# Mutating a nanobody against a rhodanese-related sulfurtransferase

The target, a rhodanese-related sulfurtransferase from Actinomycetes (possibly one domain of it): MTARIGRDELKAAIDAGTVTVVDALGGEYYAKQHLPGAVPLVAADVDAQAPALLPDRGAAIVTYCSNPACPNSGQVADRLTALGYTHVRKYREGIEDWVSAGLPTESA

The starting binder, a 115-residue nanobody: QLQLVESGGGLVQAGGSMRLSCAASRNIVNYAVGWHRQAPGKQRELVAKIIVGYTEYADSVKGRFTISRDNTKNTVYLQMNSLKVEDTAVYYCAATRYSRGETYWGQGTQVTVSS

Structure prediction before any mutation:
């Protein structure tokens, strides 16, 4: 079971620069709207791209996708853990919760 | 510091093709990369953008231009086909680090399409 992080703790960590945020939707969804500073990485790409995108296997990493029904963030978190990333958590409520709370987003 | 150098511009007849290259001074896997252009008297506009798993194009170039990336050469390309006189501009490569990094710009390369 991937550990979870809540919205308010995640916001504080993003503001403090202490976390790397991974957008598990990627693609057009990421380009149009994502959490501040998020890096796009979908489950299919983790094995090939994680070493370059997330070079520190000890970094605090948070994955997210749309909402609690979205499996993508857990799939990315599981693949990262299998590759030896040691501090991976999931923002289960996802970007829908973030937006409903009125928090800022970015586009690429 | 990331440095970007555009090349491949020049003079081409309308209907022709040209390939631009953007060579980066280091690995650019963590960057969103875009081609922008600025025609005389106009604002700089995004032409094409590439991120992991996604490309996007301005409506004016869709179907004619293709952006691609070769991470082994730290290079991003813009293939321009069916060129029109209105494609005449200075073309700039821009790279922005995903984690809210600063945007780096190249010096630009001139593309001139003659009828």
């Amino acid at each position: 079971m991937t550990a979870r992080i809540g919205r308010d703790e995640l916001k504080a960590a993003i503001d403090a620069g202490t976390v790397t945020v991974v957008d598990a939707l990627g693609g057009e969804y990421y380009a149009k709207q994502h959490l501040p500073g998020a890096v796009p990485l979908v489950a299919a790409d983790v094995d090939a791209q994680a070493p370059a995108l997330l070079p520190d296997r000890g970094a605090a990493i948070v994955t997210y996708c749309s909402n609690p029904a979205c499996p993508n963030s857990g799939q990315v978190a599981d693949r990262l853990t299998a590759l030896g990333y040691t501090h991976v958590r999931k923002y289960r409520e996802g970007i829908e919760d973030w937006v409903s709370a009125g928090l800022p987003t970015e586009s690429a | 510091q990331l440095q970007l150098v555009e090349s491949g511009g020049g003079l081409v007849q309308a209907g022709g093709s040209m390939r631009l290259s953007c060579a980066a001074s280091r690995n650019i896997v963590n960057y969103a990369v875009g081609w922008h252009r600025q025609a005389p008297g106009k604002q700089r506009e995004l032409v094409a953008k590439i991120i992991v798993g996604y490309t996007e194009y301005a409506d004016s170039v869709k179907g004619r231009f293709t952006i691609s990336r070769d991470n082994t050469k730290n290079t991003v390309y813009l293939q321009m086909n069916s060129l029109k006189v209105e494609d005449t501009a200075v073309y700039y490569c821009a790279a922005t680090r995903y984690s809210r990094g600063e945007t780096y710009w190249g010096q630009g390369t001139q593309v001139t399409v003659s009828s």

The site combined target helix residues, including Y30, A31, D45, A52 and L53, with loop residues around G27, P40 and the C-terminal A108. All three of the nanobody's binding loops, CDR1 to CDR3, reached it. Numbering runs sequentially along each chain and follows no antibody scheme.

Every structure and outcome here was computed, not measured. Each candidate was built from, and compared with, the best design so far: the incumbent.

## V29L and G101R

In the binder's CDR1, V29 rested against target A52 and L53, while G101 in CDR3 had no steady partner. The predicted verdict on mutating both: beneficial. This candidate became the incumbent.

L29 lay against target Q49 and L53. R101 formed a salt bridge with target E106 and a hydrogen bond to the S107 backbone. The new charge pair is an appealing explanation, but neither mutation was tested alone.

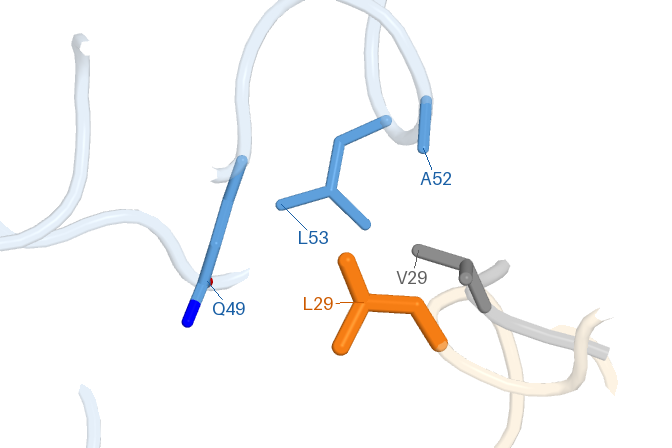
V29L beside target Q49, A52 and L53, with the old side chain gray, the new one orange and target residues blue. Throughout, dashed lines are the polar contacts of just the one model drawn; only those that persist from model to model count as bonds in the text.

## Y98F

The binder's Y98, in CDR3, sat against target Y30, V39 and P40. Relative to the incumbent, Y98F was predicted to bind worse, so tyrosine stayed.

Phenylalanine, which lacks only the hydroxyl, kept the same neighbors. The contacts did not explain the loss.

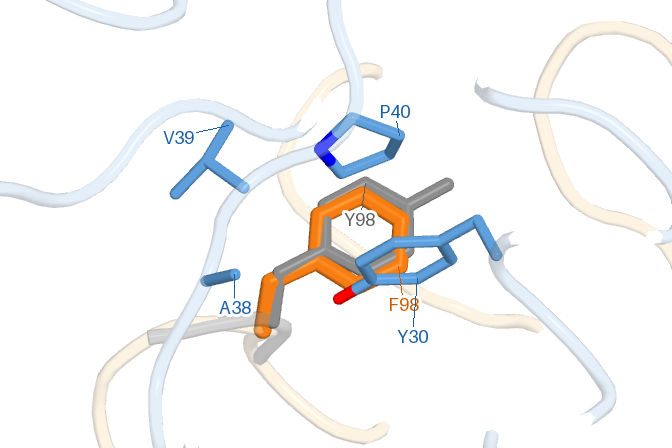
Y98F beside target Y30, V39 and P40.

## Y54E

In the binder's CDR2, Y54 covered target G27, E28 and A31. Summed up briefly, the prediction for Y54E was much worse.

The candidate could not be reliably placed on the target. Glutamate removed a broad ring and would have brought negative charge near target E28, either of which may have hurt.

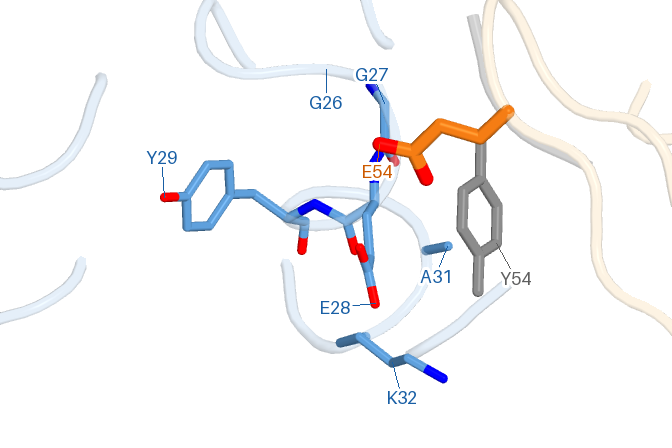
Y54E overlaid on the incumbent's pose, near target G27, E28 and A31.

## V52Y

The binder's V52, also in CDR2, only grazed target G27, D45 and Q49. The computed verdict on V52Y was beneficial, and the mutation was carried forward.

Tyrosine reached target P40, L41, V42 and D45, hydrogen-bonding to D45 and the V42 backbone. It probably filled space that valine had left open. Elsewhere, binder I51 gained packing against target A108 as binder K49 lost it, and binder L29 left target Q49.

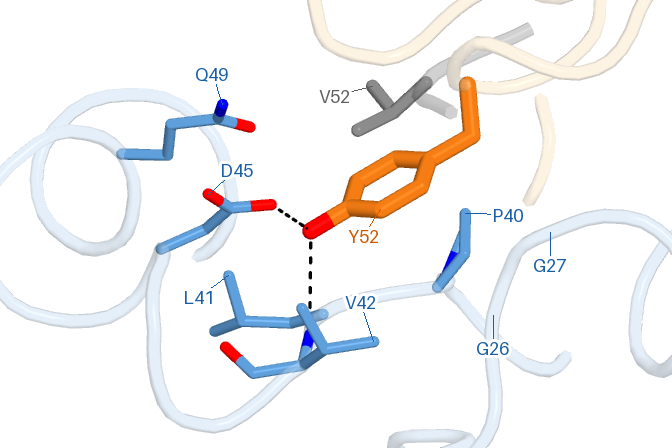
V52Y among target P40, L41, V42 and D45.

## Y98F alongside Y52

In the new incumbent, binder Y98 still touched target Y30, V39 and P40. Against this design, Y98F was predicted to bind far worse and was dropped.

F98 kept those partners and added target L53, while binder Y52 lost target L41. The hydroxyl seemed to matter, although no hydrogen bond appeared to account for it.

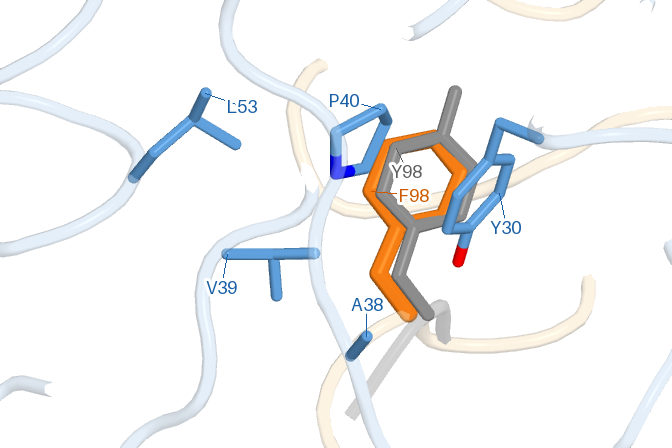
Y98F near target Y30, V39, P40 and L53.

## I51V

The binder's I51, in CDR2, nestled against target Y30, A31 and A108. In a word, the prediction for I51V was better, making this candidate the incumbent.

Valine touched the same residues with one carbon fewer. It may have fitted more comfortably, but the contacts offered no clear reason.

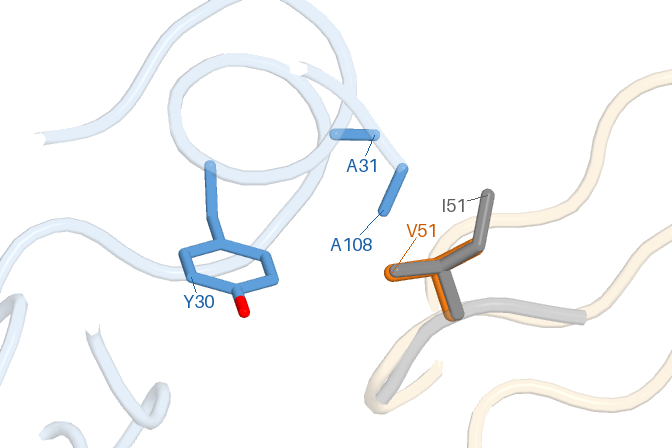
I51V beside target Y30, A31 and A108.

## Y52E

Binder Y52 now lay against target G26, P40, L41, V42 and D45, with its hydrogen bonds intact. The modelled verdict on Y52E: detrimental.

Glutamate kept target P40 and hydrogen-bonded to the G27 backbone. Binder L29 shifted from target A52 to Q49, and binder Y98 picked up target V39. Losing the ring's packing, and placing an acid near target D45, probably outweighed the gains.

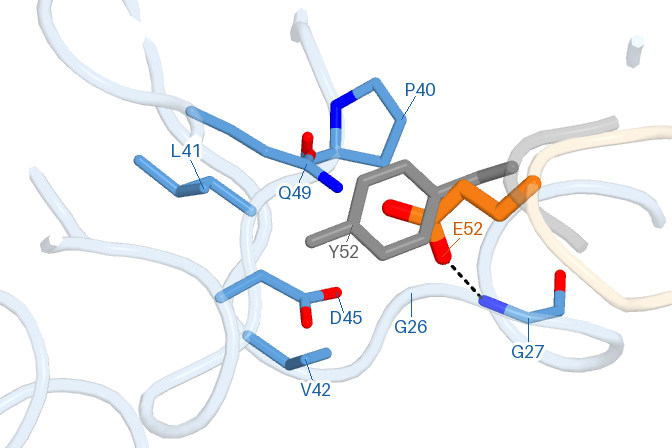
Y52E near target G27, P40, V42 and D45.

## K49I and S99I

The binder's K49, in CDR2, hydrogen-bonded to the backbone of target A108, while its S99, in CDR3, brushed target G37 and V39. Relative to the incumbent, the double isoleucine candidate was expected to bind far worse.

No dependable pose emerged. Isoleucine's side chain cannot replace lysine's hydrogen bond, and it may have crowded position 99, but the two effects could not be separated.

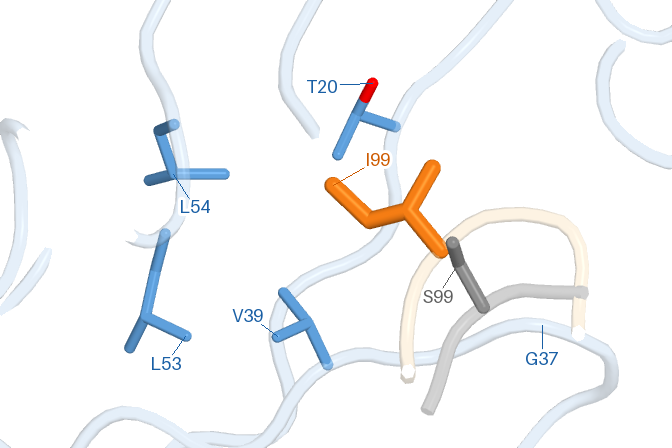
S99I near target G37, V39 and L53.

## Y52R

This mutation replaced the binder tyrosine that bonded to target V42 and D45. In short, the prediction for Y52R was much worse.

Arginine touched target P40 and hydrogen-bonded to Q49, while binder L29 lost target A52. No salt bridge formed with target D45, and the flexible chain seemed a poor substitute for a flat ring.

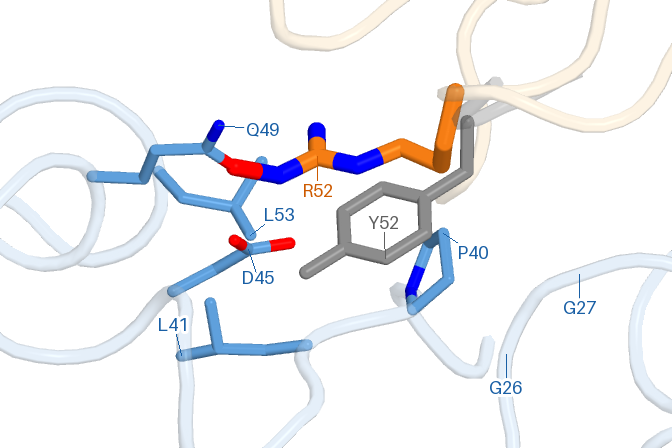
Y52R near target P40, D45 and Q49.

## N30W

In CDR1, binder N30 hydrogen-bonded to the backbone of target A52 and leaned on L53. The predicted verdict on N30W was strongly detrimental.

Tryptophan met target Q49 and L53 without that bond. Binder L29 moved from target A52 to Q49, and binder Y52 lost target L41, suggesting that the added bulk disturbed its neighbors.

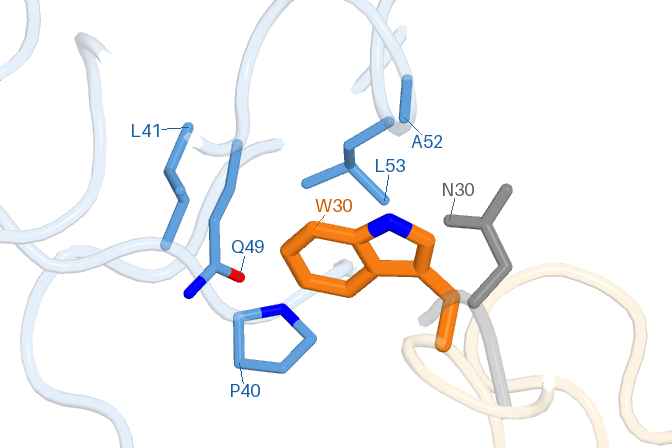
N30W beside target Q49, A52 and L53.

## Y98V

The incumbent's Y98 rested on target Y30, P40 and L53. By comparison, Y98V was predicted to bind far worse.

Its position on the target was uncertain. A short, branched valine probably could not span the surface that the ring had covered.

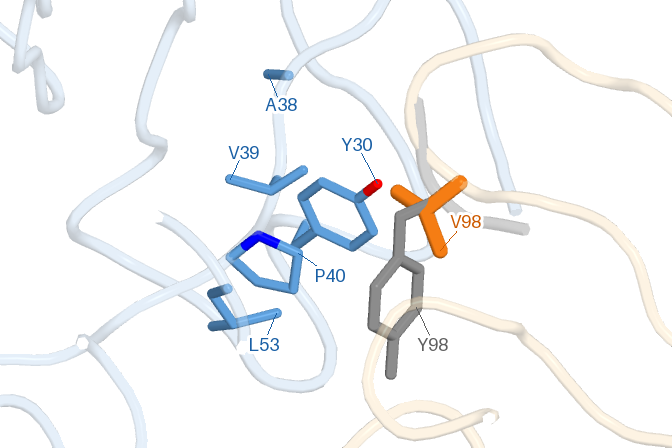
Y98V near target Y30, P40 and L53.

## Y52H

Histidine took the place of binder Y52, which spanned target G26, P40 to V42, and D45. The one-word prediction for Y52H was neutral, and the incumbent stayed.

H52 retained target G26, P40 and V42 and hydrogen-bonded to the G27 backbone. Binder L29 traded target A52 for Q49, and binder N30 lost its bond to target A52. A smaller polar ring could apparently do much of tyrosine's job.

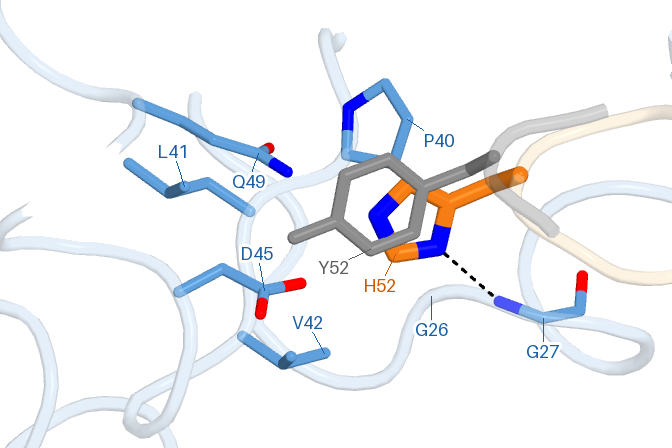
Y52H among target G26, G27, P40 and V42.

## N30L

Binder N30 touched target L53 and bonded to the A52 backbone. The computed verdict on N30L: inconsequential, so asparagine remained.

Leucine lay against both target residues without the bond, and binder L29 slid from target A52 to Q49. Since tryptophan had also lost that bond, size seemed the likelier constraint here.

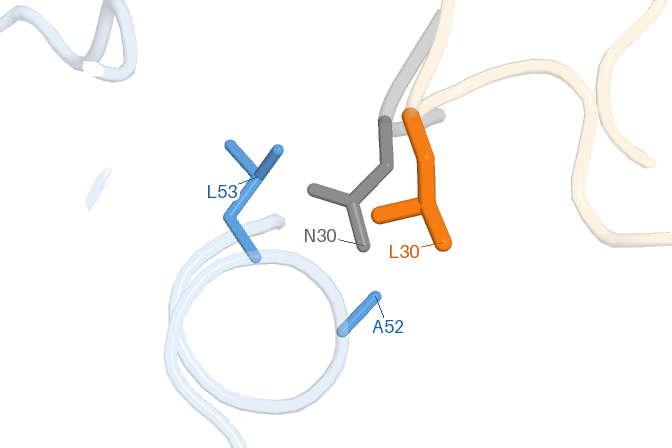
N30L beside target A52 and L53.

## E56T and Y98F

The binder's E56, in CDR2, formed a salt bridge with target K32, while its Y98 contacted target Y30, P40 and L53. Relative to the incumbent, this pair of mutations was predicted to bind far worse.

The candidate had no trustworthy placement. Threonine gave up the charge pair, but Y98F had already hurt on its own, so the salt bridge's value remained unknown.

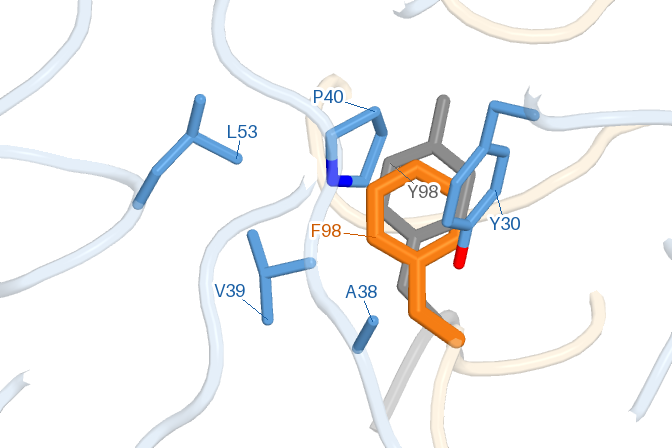
Y98F overlaid on the incumbent's pose, near target Y30, P40 and L53.

## V51Y and Y54D

Binder V51 touched target Y30, A31 and A108, and binder Y54 covered target G27, E28 and A31. Put simply, the prediction for changing both was much worse.

No clear binding arrangement appeared. Tyrosine may have overfilled position 51, while aspartate repeated the ring-to-acid swap at 54. Either could have been responsible.

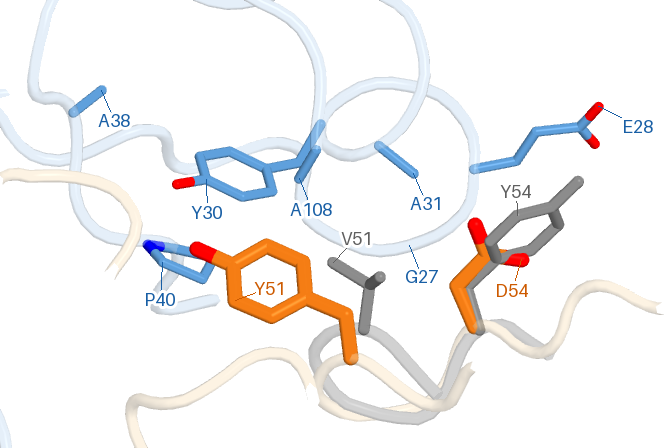
V51Y and Y54D overlaid on the incumbent's pose, near target E28, Y30, A31 and A108.

## Y52L

Leucine replaced binder Y52, with its broad packing and its bonds to target V42 and D45. The modelled verdict was strongly detrimental.

L52 held only target P40, and binder V51 lost target A31 and A108. Hydrophobicity alone seemed insufficient where polar rings had done well.

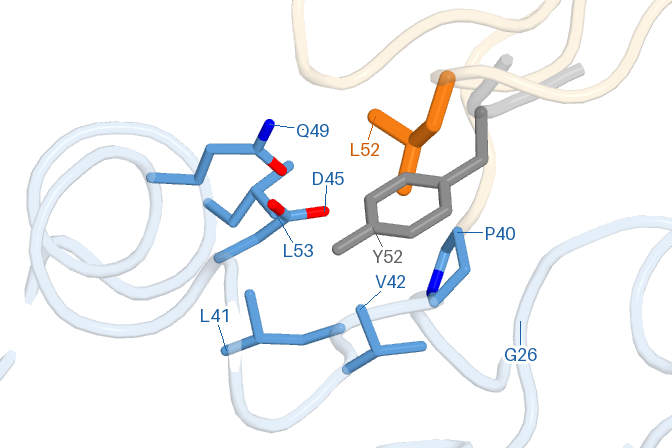
Y52L near target P40, V42 and D45.

## Y98L

Here leucine replaced binder Y98, which faced target Y30, P40 and L53. Compared with the incumbent, Y98L was expected to bind far worse.

The pose could not be settled. Together with the valine and phenylalanine results, this suggested that the position needed the whole tyrosine side chain.

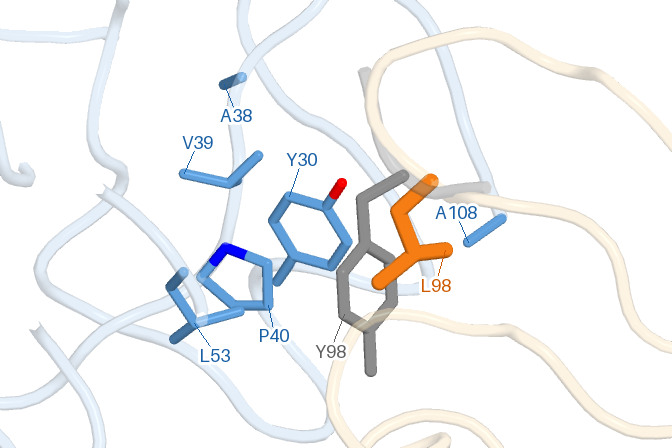
Y98L near target Y30, P40 and L53.

## L29G and Y52L

Binder L29 touched target A52, while binder Y52 occupied the patch around target P40 and D45. In brief, the prediction for this pair was much worse.

G29 merely skimmed target L53, and L52 again kept only target P40. Binder V51 lost target A108, though binder R101 gained packing on target H34. Y52L alone had been very costly, leaving glycine's share unclear.

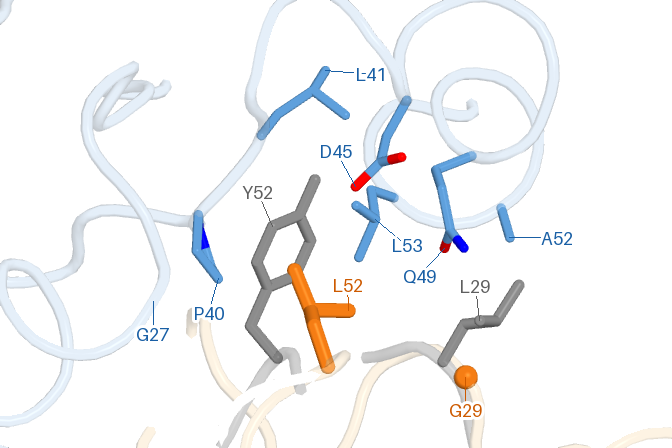
L29G and Y52L near target P40, D45, A52 and L53.

## The final design: V29L, I51V, V52Y and G101R

The best design overall: QLQLVESGGGLVQAGGSMRLSCAASRNILNYAVGWHRQAPGKQRELVAKIVYGYTEYADSVKGRFTISRDNTKNTVYLQMNSLKVEDTAVYYCAATRYSRRETYWGQGTQVTVSS

It was predicted to bind far better than the starting nanobody, and its interface was modelled with confidence.

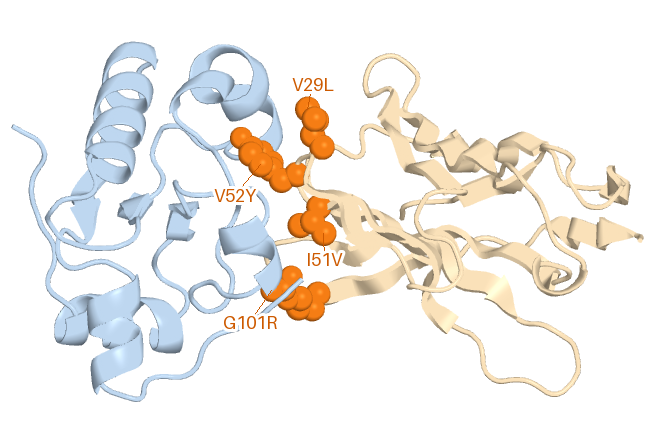
The final complex, with the target pale blue, the binder pale orange and the mutated side chains as orange spheres.

## What this target wants from a binder

The predictions favored two binder rings around target P40. Position 52 did best with an aromatic side chain able to hydrogen-bond, either tyrosine or histidine, and position 98 preferred tyrosine to every replacement tried. Binder Y54, over target G27, E28 and A31, also looked important, while position 51 favored compact valine over isoleucine.

Binder L29 and R101 helped as a pair, supplying a hydrophobic contact on the helix carrying target A52 and a positive charge for target E106. Position 30 accepted medium-sized asparagine or leucine. Binder K49 and E56 made polar contacts with target A108 and K32, though their individual worth was never isolated.

On the binder, the predictions argued against glutamate, arginine or leucine at 52, an acid at 54, tryptophan at 30, and even the conservative step to phenylalanine at 98.